# Mutational analysis of a minibinder against condensin complex subunit 1

The target is condensin complex subunit 1 from Toxocara canis, possibly a single domain of it.

Target sequence: MRSAVLTAFVEIVLEVYKGNLPEGSHRRARDKLLLCLQDHIVDVNAVVRSRALQLWTRLARCAQIPLAFIHNGLIRDAGCRLLDKSVNVRKNAAVFLATFLEFNPFGPSVYFYVA

Starting binder sequence: DSSLAKVLFEVIMENFDEDKLEEELEEAKALYELFIKVLLKQGLSPKEVDEILQEDVEAAREAAKEEGGSEDAVIVARELIKLIEAFQKEVRAR

Folding the sequences together gives this model.
Amino acid sequence: MRSAVLTAFVEIVLEVYKGNLPEGSHRRARDKLLLCLQDHIVDVNAVVRSRALQLWTRLARCAQIPLAFIHNGLIRDAGCRLLDKSVNVRKNAAVFLATFLEFNPFGPSVYFYVA
Amino acid sequence: DSSLAKVLFEVIMENFDEDKLEEELEEAKALYELFIKVLLKQGLSPKEVDEILQEDVEAAREAAKEEGGSEDAVIVARELIKLIEAFQKEVRAR
Repeated sequence: MRSAVLTAFVEIVLEVYKGNLPEGSHRRARDKLLLCLQDHIVDVNAVVRSRALQLWTRLARCAQIPLAFIHNGLIRDAGCRLLDKSVNVRKNAAVFLATFLEFNPFGPSVYFYVA
Repeated sequence: DSSLAKVLFEVIMENFDEDKLEEELEEAKALYELFIKVLLKQGLSPKEVDEILQEDVEAAREAAKEEGGSEDAVIVARELIKLIEAFQKEVRAR
């Protein structure tokens, strides 16, 4: 199941952030797992899109989103999901964006992506 | 399609060094141990975990084809597949 795999990816990412896994390739793997999570914001399956946004919300609450993802279009991708056909995807997109803005209260450059 | 096998294949291939391959595979093993633990903790059956691992075996093969089937790509894919199949054996024994 893609949703269960994405959940496991986020648990791995969080363990790398905590330093509970040896350094080296684990940091590079972390970034690639986050790219996978971003790609599934536009998954063909609405349950997967909704889950991806929930998982990004979890990362946003922990302040673990690398700056490169903000610049590579993560906020734009989530913003497009505010018009998603699925009510759950629209809701989870709004929750992610609100959580992201809440946990970055001093970053005016972040607001440029939301505009 | 997202898979842990494809992620690890790409990581190992980015700075491929045959002399460090054993170390890279040990790091991959640690990630697979955590991956499987989390899947089981979410309530997936051993059969469902095995199906996911089988998809990862296929993803490792496909990743090597996408790299043009170079000698290094084939070596890395084979070693990753051996690692994944060892975990499938453990999961199937549950």

All structures and binding effects described here are computed predictions, not measurements.

1. In predicted binding, the E14Q/L39A variant is essentially unchanged from the starting design, which remains the parent. Binder loop residue E14 forms a salt bridge with target K32, whereas neutral Q14 only grazes target R28 and K32. In binder helix 2, A39 gives up the leucine's packing against target A4, V5 and A8. New contacts from binder I52 and E55 to target R2 may offset these losses.

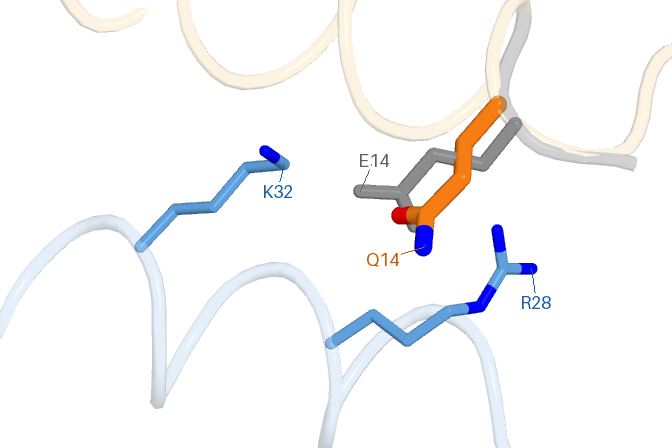
E14Q near target R28 and K32, with the old side chain in gray, the new one in orange and target residues in blue. In every panel, a dashed line is a polar contact in that particular model; the text follows the consensus of the predictions, so the two can differ.

2. Relative to the parent, L4Q/E10R makes the modelled interaction far weaker, and the pair is discarded. In binder helix 1, L4 rests against target I12 and E10 pairs with target K32. Neither replacement holds a stable contact, the binder shifts, and its S2 loses a hydrogen bond to target H40. Either a polar group on a hydrophobic surface or a positive charge beside lysine could be responsible; this trial cannot separate them.

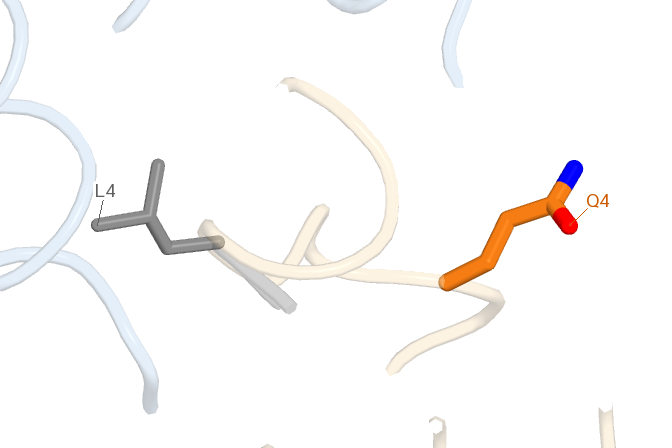
L4Q, with the old binder superimposed on the new pose and no target residue near enough to draw.

3. With E14L, predicted affinity holds, and the parent is retained. Leucine cannot form the glutamate's salt bridge with target K32 and only brushes target R28. As in trial 1, this ion pair appears dispensable, perhaps because charges on a loop are nearly as well satisfied by water.

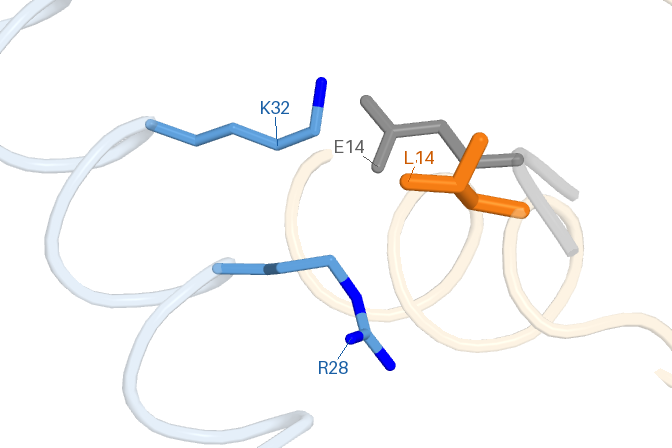
E14L beside target R28 and K32.

4. Binding of the E10L variant is predicted to be unchanged, and the mutation is not adopted. This helix 1 position loses its salt bridge with target K32 but still lies against that residue. Lysine has a long aliphatic stem, which may serve as a packing surface for a partner lacking a complementary charge.

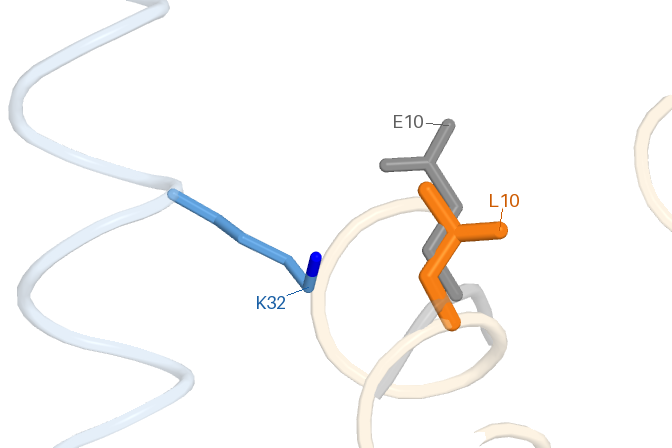
E10L beside target K32.

5. Compared with the parent, D1S/V38S strengthens the computed interaction, and this variant becomes the parent. Binder position 1 makes no lasting contact as either residue. In helix 2, S38 keeps the valine's contacts with target A8 and E11 and adds a hydrogen bond to the latter, while binder L34 loses contact with target I12. A polar side chain plausibly suits the neighboring carboxylate better than valine does, although a contribution from D1S cannot be excluded.

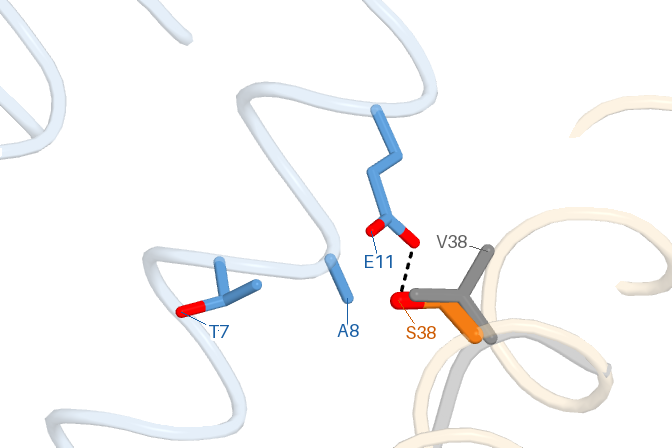
V38S with target T7, A8 and E11.

6. As a result of V11A/Q42R, predicted affinity falls sharply, and the parent stands. In helix 1, V11 nestles among target S25, R28, A29 and K32; alanine keeps the backbone hydrogen bond to R28 but no longer reaches S25. In helix 2, R42 forfeits the glutamine's hydrogen bond to the target A4 backbone and brings positive charge near target R51. Looser packing and repulsion are both plausible causes, and neither is isolated.

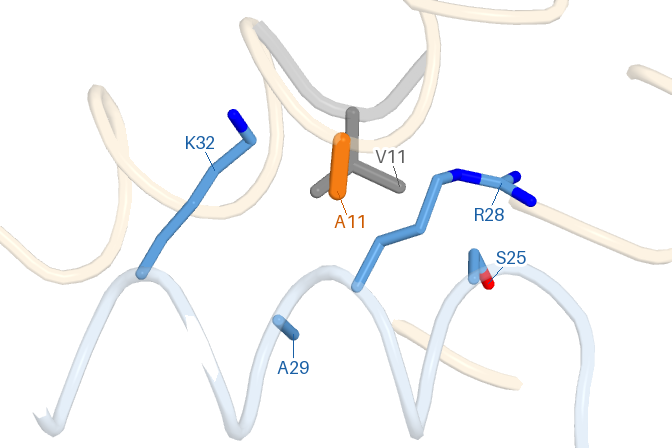
V11A with target S25, R28, A29 and K32.

7. In terms of binding, the E18K variant is predicted to match the parent, and it is not kept. Neither glutamate nor lysine at this helix 2 position engages the target persistently, which probably explains why reversing the charge has so little effect.

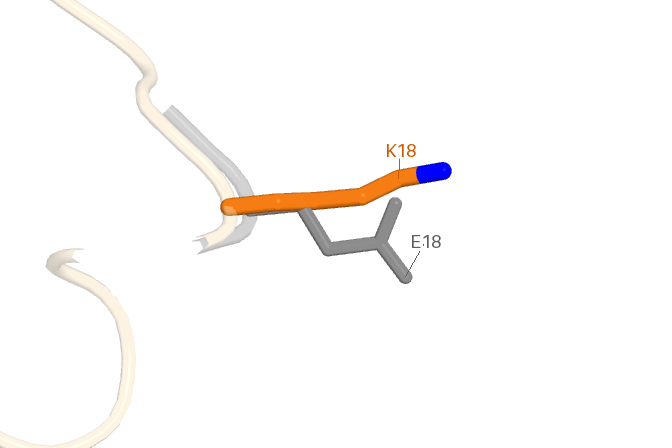
E18K, with no target residue close enough to show.

8. Relative to the parent, L4V/L31V makes the modelled interaction neither stronger nor weaker, and both mutations are dropped. Binder L4 only skims target F9, I12 and L33 in this parent, while V4 settles against F9. In helix 2, position 31 trades contact with target H26 for target I12. Both smaller residues remain hydrophobic and find nonpolar partners, which may be why they are tolerated.

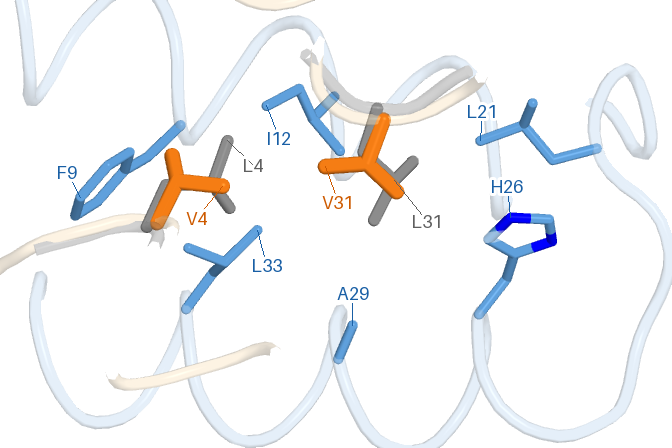
L31V and L4V with target F9, I12, L21, H26, A29 and L33.

9. After E14D/A30V, computed affinity holds, so the parent stays. Binder E14 now forms salt bridges with target R28 and K32, and the shorter aspartate retains only K32, while binder E24 pairs with R28. In helix 2, position 30 remains at the fringe of target L21, so the added bulk of valine yields no firm packing.

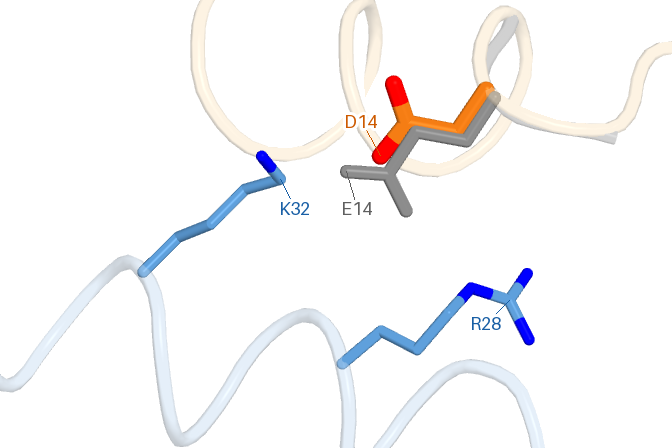
E14D beside target R28 and K32.

10. Predicted binding is unchanged in the N15E variant, which is not carried forward. The loop asparagine makes only glancing contact with target R28, whereas glutamate lies against it and forms a salt bridge. Binder S38 meanwhile loses its packing against target E11. The new ion pair may do little more than repay the cost of desolvating its charges.

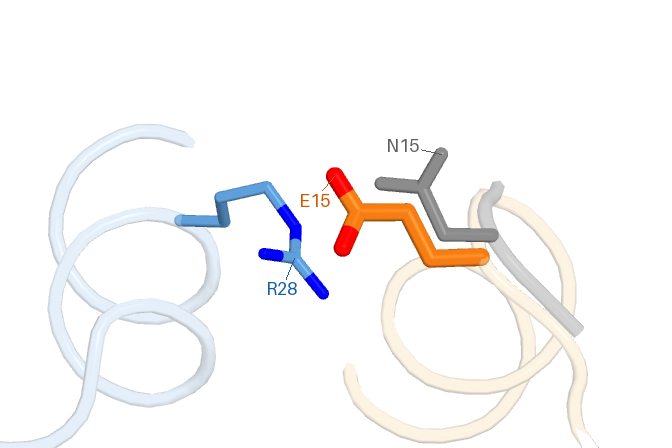
N15E beside target R28.

11. Against the parent, L4I/A30Q leaves the predicted interaction about as strong, and the pair is set aside. Isoleucine preserves the hydrophobic character of binder position 4 and its light contact with target F9 and I12. Binder Q30 gains a hydrogen bond to target H26 that alanine cannot make, but this added polar contact brings no evident net benefit.

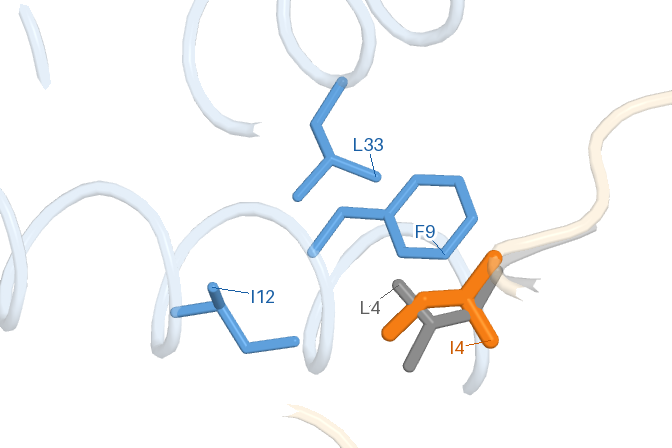
L4I with target F9, I12 and L33.

12. As a result of E24L, predicted affinity increases, and this variant becomes the parent. In helix 2, E24 hydrogen-bonds to target S25, whereas leucine merely brushes target S25 and R28. Binder L31 gains contact with target L21, and binder E27 meets target E23 despite their like charges. The leucine's own contacts do not explain the gain; removal of an acidic group or a resettling of helix 2 may contribute.

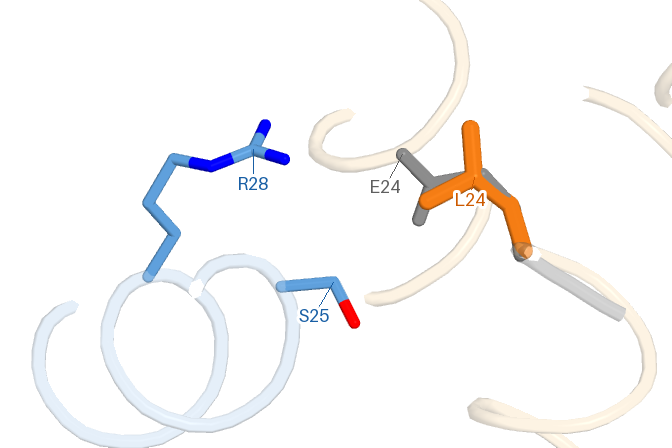
E24L beside target S25 and R28.

13. Binding of the V11G/L31N variant is predicted to be severely impaired, and it is rejected. Glycine abandons the valine's contacts with target S25, R28 and A29 and scarcely reaches K32. Binder N31 hydrogen-bonds to target H26 in place of the leucine's packing against target L21 and H26, and the binder moves on the target. Lost hydrophobic packing is a likely cause, and glycine may also loosen helix 1. Together with trial 6, this implicates binder V11, though neither trial changes it alone.

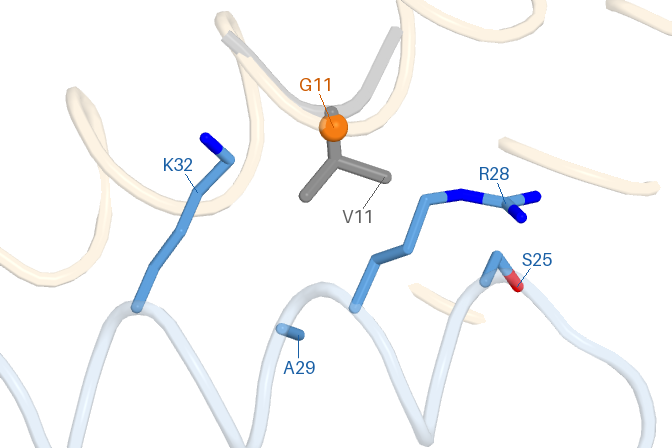
V11G with target S25, R28, A29 and K32.

14. Relative to the parent, E10R neither strengthens nor weakens the computed interaction, and it is not retained. Like leucine in trial 4, arginine loses the salt bridge yet stays against target K32. This tolerance suggests that the large loss in trial 2 stems from L4Q or from the combination, although the parent differs between the two trials.

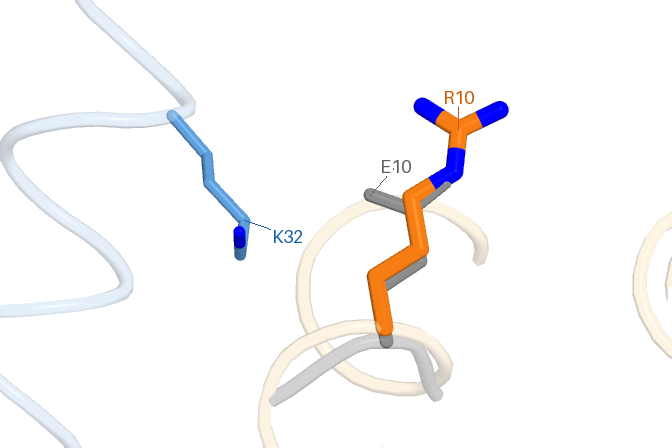
E10R beside target K32.

15. With S1D/S38K, expected affinity holds, and the parent is kept. The restored binder D1 makes only faint contact with target R2 and H40. Binder K38 lies against target A8 and E11 without the serine's hydrogen bond. That particular bond therefore seems unnecessary, and polarity at position 38 may matter more.

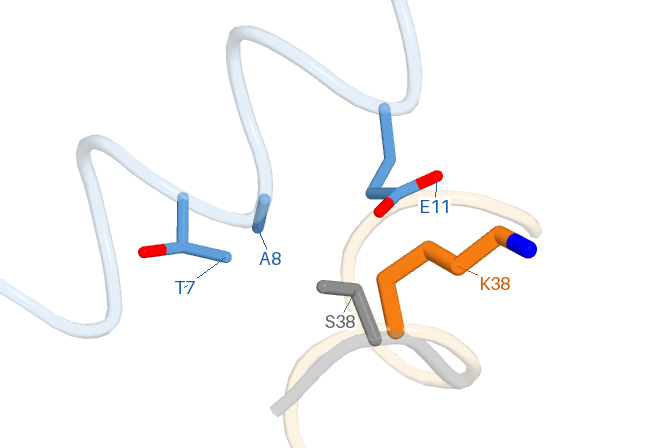
S38K with target T7, A8 and E11.

16. In modelled binding, the L24N/L44I variant is unchanged, and it does not replace the parent. Binder N24 has no persistent target contact, and loop residue I44 sits against target A4 just as leucine does. The tolerance of asparagine suggests that the gain in trial 12 owes more to removing glutamate than to adding leucine.

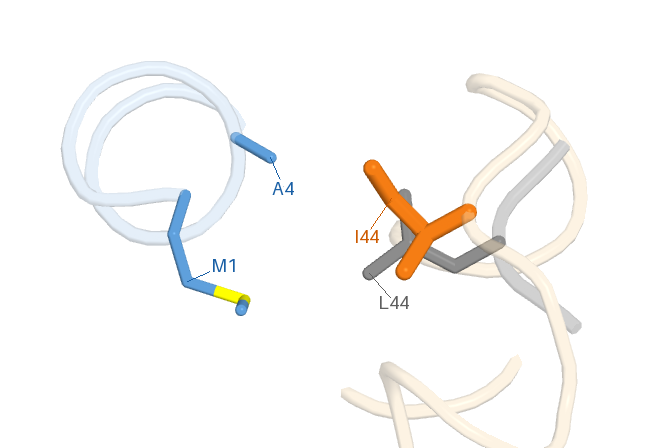
L44I beside target M1 and A4.

17. Compared with the parent, F35L makes the predicted interaction neither stronger nor weaker, and it is not adopted. In helix 2, the aromatic ring covers target V5, A8, F9 and I12, a patch that the smaller leucine only skims. Binder L34 gains contact with target I12, and binder L39 moves from target A8 to V5, so these neighbors may compensate.

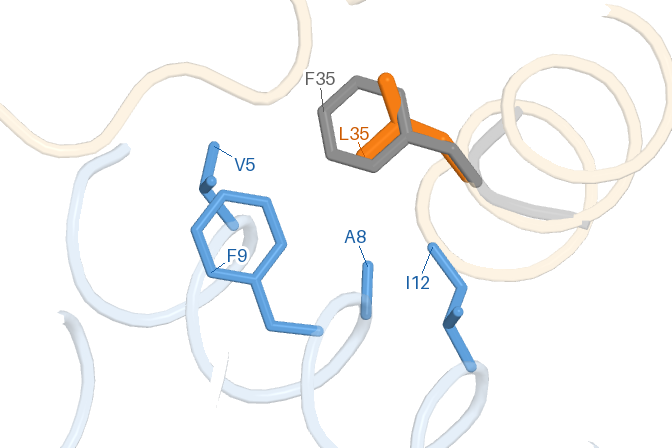
F35L with target V5, A8, F9 and I12.

18. Following S38N/I52V, computed affinity holds, and the parent remains. Binder N38 contacts target A8 and E11 without the serine's hydrogen bond, again consistent with a site that accepts varied polar residues. In helix 3, V52 preserves the isoleucine's hydrophobic contacts with target M1 and V5.

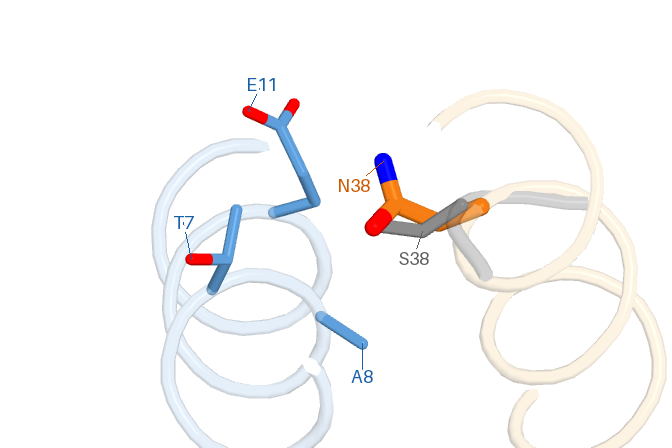
S38N with target T7, A8 and E11.

The best design overall is the variant from trial 12, which carries D1S, E24L and V38S. It is predicted to bind far better than the starting design, and its interface is modelled with confidence.

Final binder sequence: SSSLAKVLFEVIMENFDEDKLEELLEEAKALYELFIKSLLKQGLSPKEVDEILQEDVEAAREAAKEEGGSEDAVIVARELIKLIEAFQKEVRAR

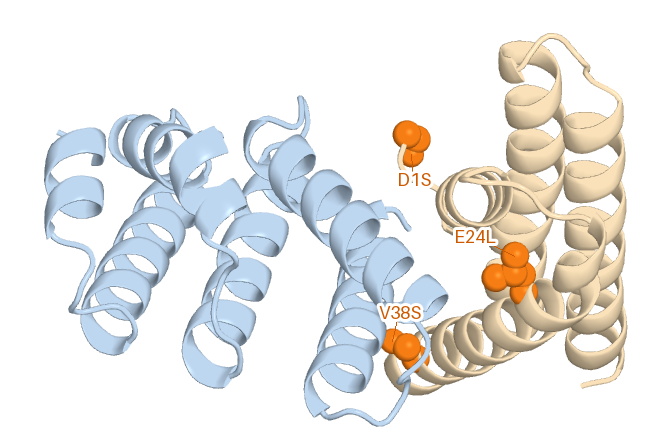
The final complex, with the target in pale blue, the binder in pale orange and side chains that differ from the start as orange spheres.

The predictions favor a binder that presents hydrophobic side chains along two helices. In helix 1, V7 and V11 cover the target surface around A29 and K32. In helix 2, L31 and L34 meet target L21, while F35 and L39 span target A4, V5, A8, F9 and I12. Binder L44 and I52 extend this packing toward the target's N terminus. Conservative hydrophobic substitutions are tolerated at binder positions 4, 31, 35, 44 and 52.

Around this core, the predictions favor an uncharged residue at binder position 24 and, less certainly, a polar one at position 38, facing target E11. Binder S2, E27 and Q42 supply hydrogen bonds to target H40, S25 and the A4 backbone, respectively. Adding or removing salt bridges to target R28 and K32 through binder positions 10, 14 and 15 makes little predicted difference. The changes to avoid are shrinking binder V11, placing polar residues at positions 4 or 31, and putting arginine at position 42 near target R51, with the caveat that each is seen only alongside a second mutation.